# Designing a minibinder against a DUF2493 domain-containing protein

The target was a DUF2493 domain-containing protein from Bacillota, possibly a single domain of it.

Target sequence: MKIAIVGSRNINVDNIEKYLPENITEIISGGAKGVDTCAKKYALEKNIKFKEFIPQYNHYRKYAPLKRNIDIIEYSDKILIFWDGKSRGTKFVIEECKKRNADFIVYIK

Starting binder sequence: EKEKIRTIYFRKKGHEITIIFVGNRVYIWVDDDKFKVVFEDEDVSDEEKLKIALELVRIFIKDPKEEKLQ

All structures and binding effects here were computed rather than measured, and experiments might show otherwise.

Trial 1. The starting binder, serving as the first template, received tryptophan in place of Val38 and aspartate in place of Glu67. Val38, in the binder's fourth strand, had formed backbone hydrogen bonds with target Val106 and Ile108 and rested against target Tyr107, while loop residue Glu67 had no lasting contact. Provided both changes were present, the binder's hold was predicted to loosen greatly. No reliable bound structure emerged. Tryptophan may have disturbed the pairing of binder and target strands, but it was not tested alone.

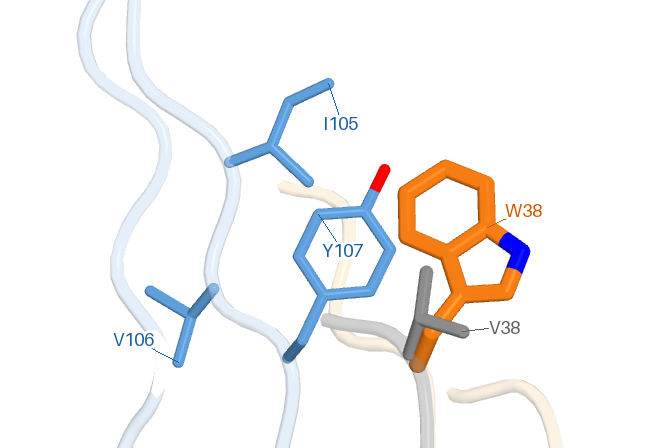
Tryptophan (orange) in place of binder Val38 (gray), with target Ile105, Val106 and Tyr107 (blue). These views use one predicted model apiece and draw its polar contacts as dashes; the text follows the consensus of the predictions, so the two can differ.

Trial 2. The binder took leucine in place of Asp33, glutamine in place of Glu40, glutamate in place of Leu56 and tryptophan in place of Phe60. Asp33 had no steady partner, and Glu40 had touched target Tyr19 and Tyr107 through Lys109. From the binder's helix, Leu56 had met target Trp83 and Ile94, and Phe60 target Ile94, Lys98 and Phe104. With these changes, the modelled association seemed to deteriorate sharply, leaving no dependable complex. Putting a charge against the hydrophobic partners of Leu56 was one plausible cause.

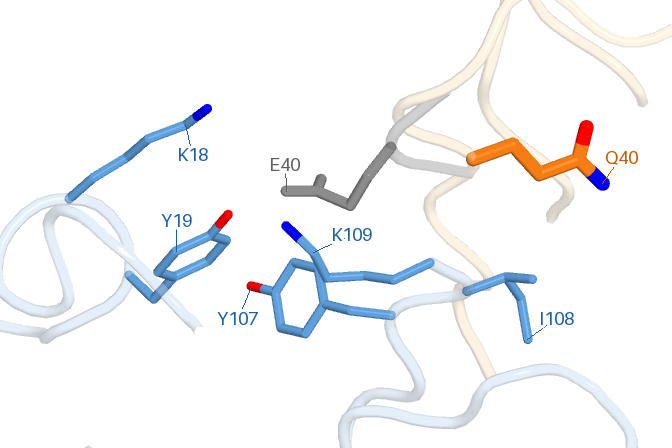
Glutamine in place of binder Glu40, overlaid on the template's pose, near target Tyr19, Tyr107 and Lys109.

Trial 3. The changes were serine in place of Phe39, which had covered target Ile108, and phenylalanine in place of Leu56, the neighbour of target Trp83 and Ile94. Judged against the template, the variant's predicted hold was far looser. Its position on the target was uncertain. Serine may have removed needed hydrophobic surface, or the new ring may have crowded the helix contact.

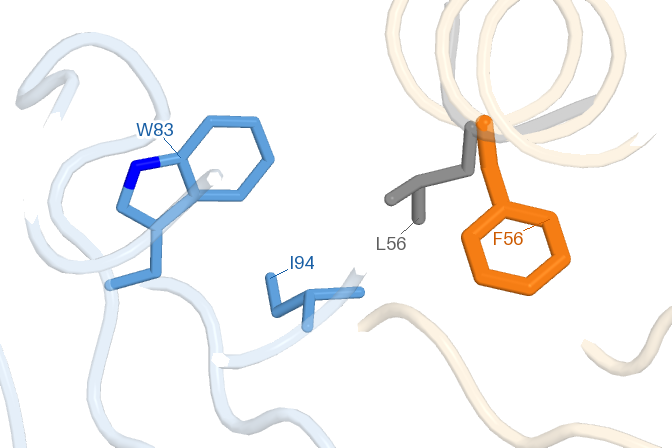
Phenylalanine in place of binder Leu56, overlaid on the template's pose, with target Trp83 and Ile94.

Trial 4. Methionine went in place of His15, a residue of the binder's second strand with no steady target contact. Compared with the template, this was predicted to reduce affinity severely. No credible complex was found, and interface contacts did not explain why. An effect on the binder's own fold was possible.

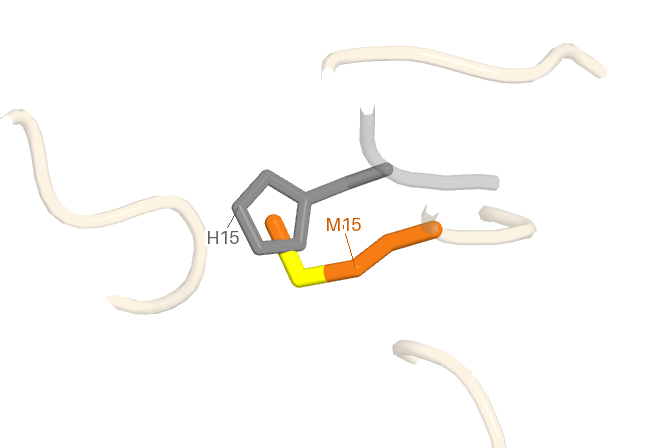
Methionine in place of binder His15, with no target residue close enough to draw.

Trial 5. The binder received lysine in place of Asp33 and arginine in place of Lys62, neither of which had consistently reached the target. In the prediction, the pair seemed to help binding, and the variant became the template. Lys33 hydrogen-bonded to target Asn101, and Arg62 formed a salt bridge with target Glu95, although it also approached the like charge of target Lys91. Either new polar link could have contributed.

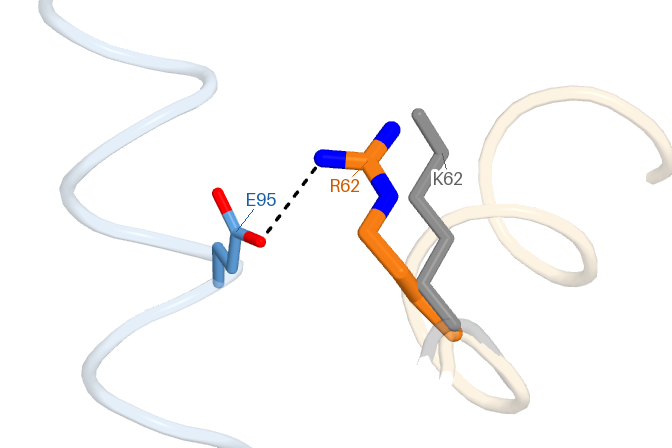
Arginine in place of binder Lys62, with target Glu95.

Trial 6. This trial put isoleucine in place of Val38, threonine in place of Phe39, serine in place of Glu55 and proline in place of Ile59. The first two had lain along the target strand around Ile108. Glu55 had formed a salt bridge with target Lys91, and Ile59 had leaned on target Lys91 and Glu95. Provided all four were present, the hold was expected to loosen drastically. The binder could not be placed reliably. Proline, which lacks a backbone amide hydrogen, may have distorted the helix, though the other changes could have shared the blame.

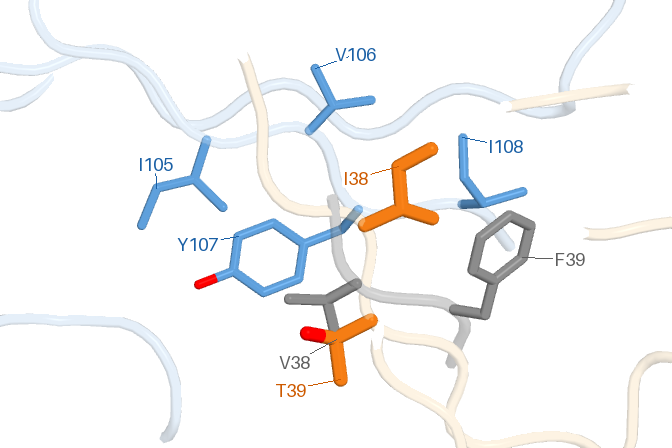
Isoleucine and threonine in place of binder Val38 and Phe39, overlaid on the template's pose, with target Ile105 through Ile108.

Trial 7. The binder took glutamate in place of Lys33, tyrosine in place of Phe35, methionine in place of Phe60 and glutamine in place of Glu67. Lys33 had bonded to target Asn101, both phenylalanines had touched target Lys98 and Phe104, and in this template Glu67 had paired with target Lys99. With these changes, the computed association seemed to deteriorate. Glu33 and Gln67 made no steady contact, Tyr35 lost target Lys98, and Met60 lacked the old ring's contact with target Ile94, which binder Ile59 picked up. Any of these losses might have mattered.

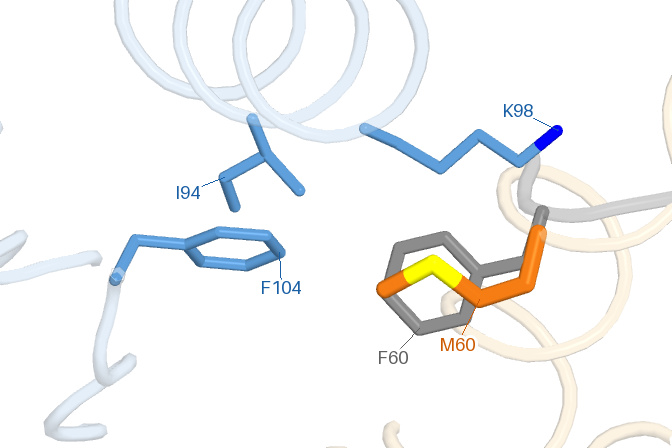
Methionine in place of binder Phe60, with target Ile94, Lys98 and Phe104.

Trial 8. The changes were lysine in place of Glu40, glutamate in place of Asp41, tyrosine in place of Leu56 and tryptophan in place of Glu67. Glu40 and Glu67 had formed salt bridges with target Lys109 and Lys99 respectively, Asp41 had grazed target Ile108, and Leu56 had met target Trp83 and Ile94. Against the template, the predicted hold was much looser, with no trustworthy bound arrangement. Repulsion from target Lys109 or excess bulk at binder position 56 could have been responsible.

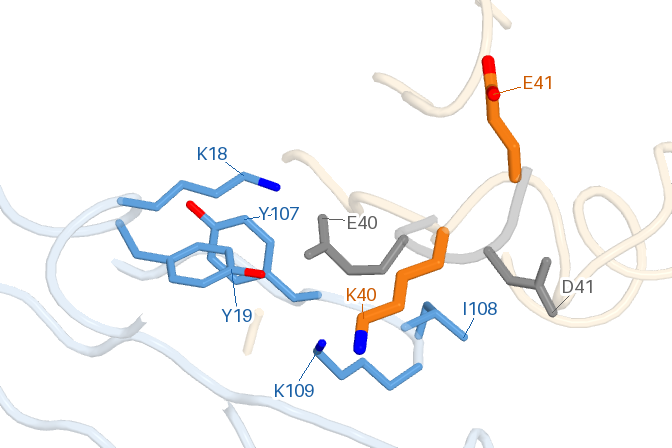
Lysine and glutamate in place of binder Glu40 and Asp41, overlaid on the template's pose, near target Tyr19, Ile108 and Lys109.

Trial 9. Isoleucine went in place of Glu40, in the loop after the binder's fourth strand. The glutamate had hydrogen-bonded to target Tyr19, paired with target Lys109 and touched target Tyr107 and Ile108. Compared with the template, the change was predicted to enhance affinity, and it was kept. Ile40 retained the backbone bond to target Ile108 and nestled among target Tyr19, Tyr107, Lys109 and, newly, Phe82. This aromatic patch apparently rewarded hydrophobic contact more than the polar bonds that were given up.

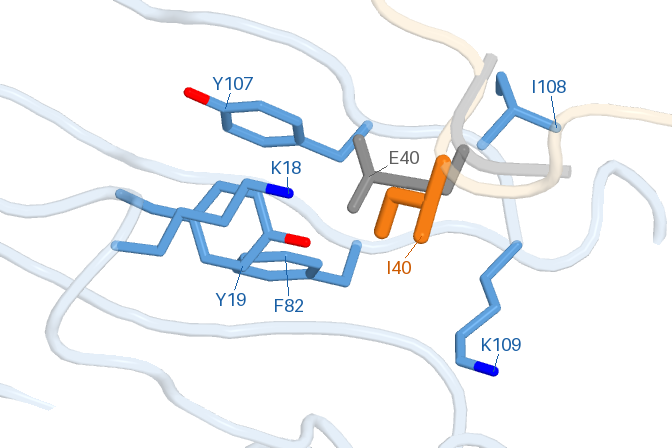
Isoleucine in place of binder Glu40, near target Tyr19, Phe82, Tyr107 and Lys109.

Trial 10. Leucine was tried in place of Ile40, which had occupied that aromatic patch. The change seemed not to matter for predicted binding, and the template kept isoleucine. Leu40 reached the same partners, suggesting that either branching pattern fitted. Binder Glu67 also gained a salt bridge with target Lys99, without evident benefit.

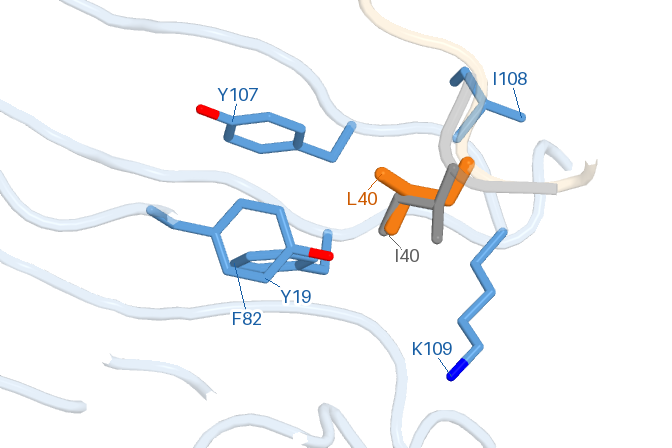
Leucine in place of binder Ile40, near target Tyr19, Phe82 and Tyr107.

Trial 11. The binder's helix received isoleucine in place of Glu55, the salt-bridge partner of target Lys91. With isoleucine present, the hold was predicted to stay about the same, and the template was unchanged. Ile55 only brushed target Trp83. The salt bridge therefore looked dispensable, as ion pairs competing with water often are.

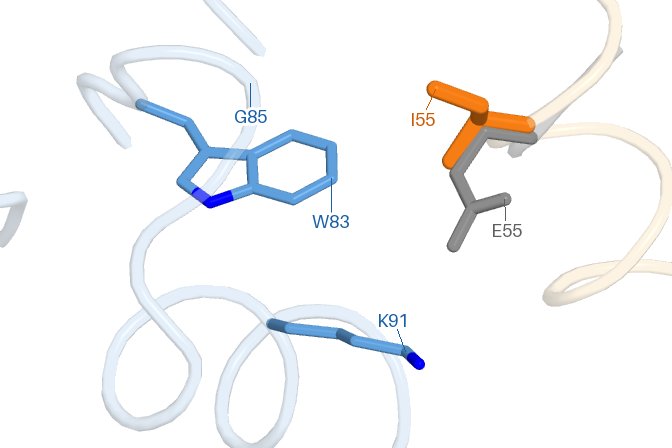
Isoleucine in place of binder Glu55, with target Trp83, Gly85 and Lys91.

Trial 12. The binder took glutamine in place of Asn24, threonine in place of Phe35, glycine in place of Asp63 and lysine in place of Glu66. Only Phe35 had steadily touched the target, at Lys98 and Phe104, and the others lay in loops. With these changes, the modelled association seemed to improve, and all four entered the template. Thr35 hydrogen-bonded to target Lys98 and still met target Phe104, which binder Phe60 no longer touched. Threonine suits strands and may have helped through its hydroxyl, but the loop changes, though still without contacts, could also have contributed.

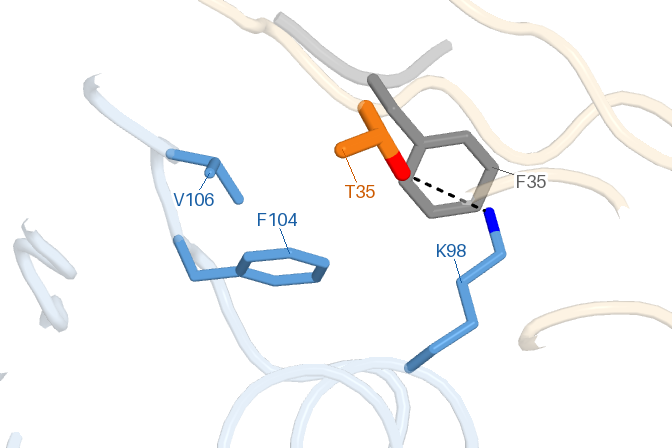
Threonine in place of binder Phe35, with target Lys98, Phe104 and Val106.

Trial 13. This trial put arginine in place of Lys36, glutamine in place of Ile52, phenylalanine in place of Ile59 and leucine in place of Arg62. Lys36 had lain along target Ile105 and Val106, Ile52 against target Ile108, and Ile59 against target Lys91 and Glu95, the latter only skimmed by Arg62. Judged against the template, the computed hold was far looser. No clear binding mode emerged. Added polarity at binder position 52 or bulk at 59 may have unseated the helix.

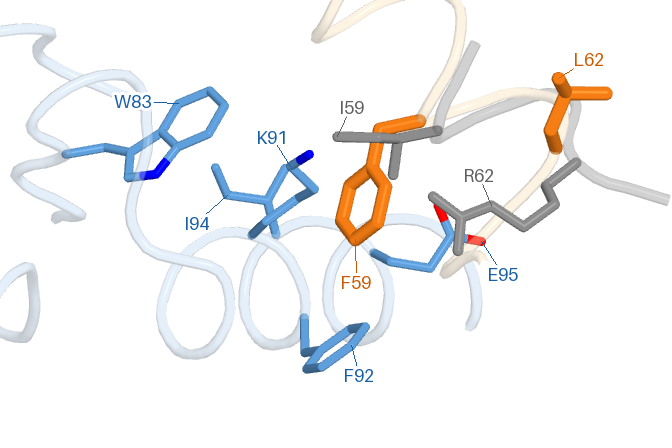
Phenylalanine and leucine in place of binder Ile59 and Arg62, near target Lys91, Ile94 and Glu95.

Trial 14. The changes were arginine in place of Lys36, alanine in place of Val37, tryptophan in place of Phe60 and lysine in place of Arg62. Lys36 and Val37 had together contacted target Ile105, Val106 and Ile108, Phe60 had pressed on target Ile94 and Lys98, and Arg62 had just reached target Glu95. Relative to the template, the set was predicted to reduce affinity greatly, and the complex was left unresolved. Alanine may have opened a gap, or tryptophan may have been too large.

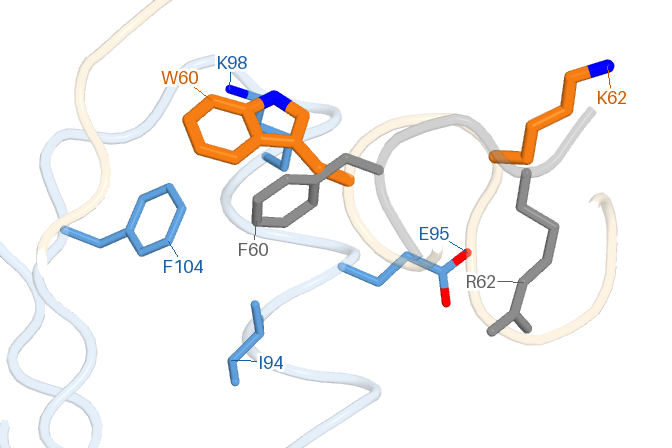
Tryptophan and lysine in place of binder Phe60 and Arg62, overlaid on the template's pose, near target Ile94, Glu95 and Lys98.

Trial 15. Near the binder's C-terminus, alanine went in place of Glu67 and leucine in place of Lys68. Neither old residue had a lasting target contact in this template. The pair seemed to hurt predicted binding. The new residues made no steady contact either, so the interface offered no explanation.

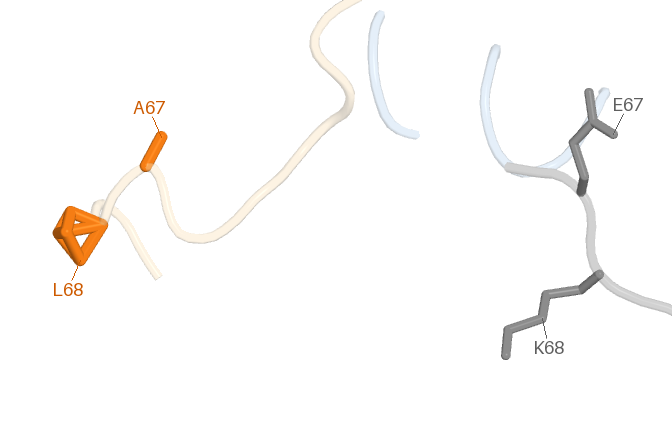
Alanine and leucine in place of binder Glu67 and Lys68, with the template overlaid on the new pose and no target residue close enough to draw.

Trial 16. Leucine was again put in place of Ile40, which had sat among target Tyr19, Phe82, Tyr107 and Lys109. With leucine present, the hold was expected to remain much as it was, and isoleucine stayed. Leu40 kept those contacts and also leaned on target Ile108, again suggesting that either aliphatic side chain would serve.

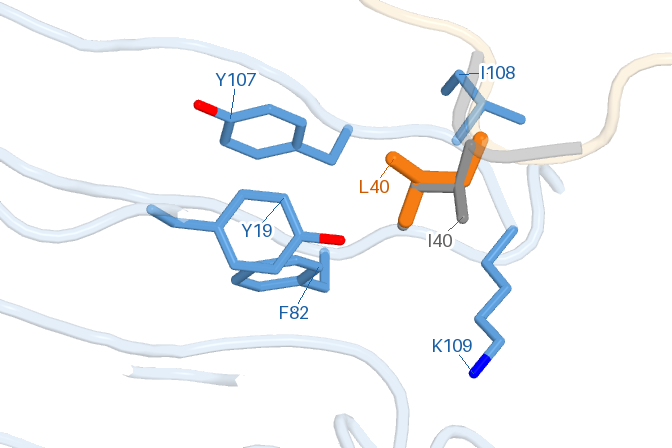
Leucine in place of binder Ile40, near target Tyr19, Phe82, Tyr107 and Ile108.

Trial 17. Tyrosine went in place of Val38, which had touched target Tyr107 and shared backbone bonds with target Val106 and Ile108. With this change, the predicted association seemed to deteriorate. Tyr38 kept those contacts and reached target Ile105, but the binder shifted. Its Lys36, Asp41 and Glu55 gained contacts with target Asp103, Lys109 and Lys91 respectively, while its Lys33, Thr35 and Val37 lost contacts with target Asn101, Phe104 and Ile108. Accommodating the ring probably cost the strand its earlier fit.

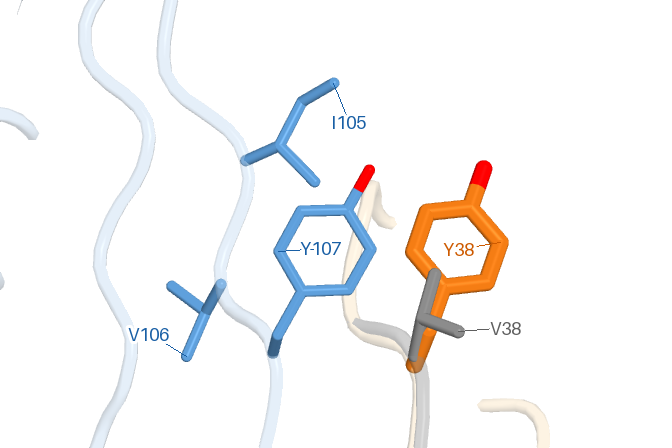
Tyrosine in place of binder Val38, with target Ile105, Val106 and Tyr107.

Trial 18. The binder received phenylalanine in place of Ile59, which had rested on Lys91 and Glu95 of the target's helix. Judged against the template, the predicted hold was far looser, and no convincing complex was obtained. The rigid ring probably did not fit between the two helices. This change alone could have accounted for the result of trial 13.

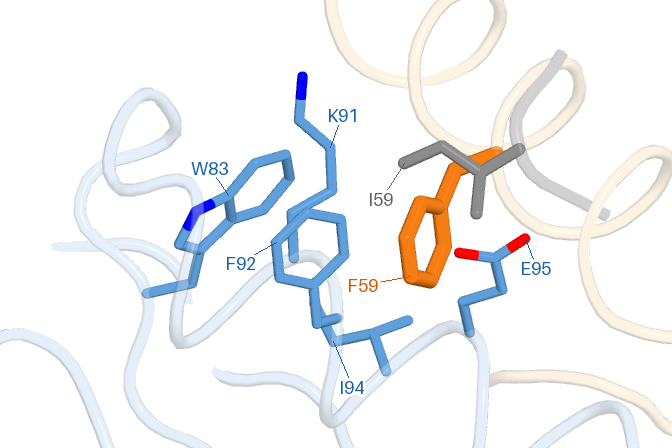
Phenylalanine in place of binder Ile59, overlaid on the template's pose, near target Trp83, Lys91 and Glu95.

The best design was the template from trial 12, which also carried the changes from trials 5 and 9. It was predicted to bind far better than the starting binder, and its interface was modelled with confidence.

Final binder sequence: EKEKIRTIYFRKKGHEITIIFVGQRVYIWVDDKKTKVVFIDEDVSDEEKLKIALELVRIFIRGPKKEKLQ

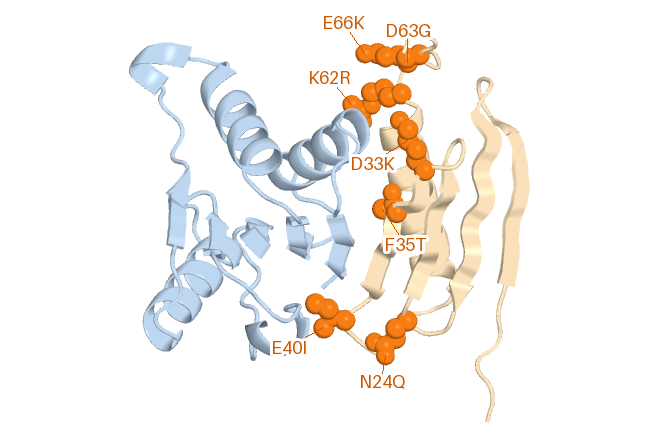
The final complex, with the target pale blue, the binder pale orange and side chains that differ from the start as orange spheres.

Overall, the predictions favored a binder strand, Lys36 through Phe39, paired by its backbone with target Val106 and Ile108. Binder Val37, Phe39 and Ile52 gave target Ile108 a hydrophobic cover, and compact valine was preferred to an aromatic ring at position 38. The only gain traced to a single change came from an aliphatic residue at binder position 40, facing target Tyr19, Phe82 and Tyr107. On the binder's helix, the favored designs kept hydrophobic Leu56, Ile59 and Phe60 against target Trp83 and the helix from Lys91 to Lys98. Hydrogen-bonding side chains at binder positions 33 and 35, facing target Asn101 and Lys98, accompanied predicted gains but were never tested alone.

The predictions disfavored tyrosine at binder position 38, phenylalanine at 59 and, away from the interface, methionine at 15. Less certainly, because the changes came in groups, they also argued against charge or aromatic bulk at 56, tryptophan at 60, small polar residues at 39 and proline in the helix.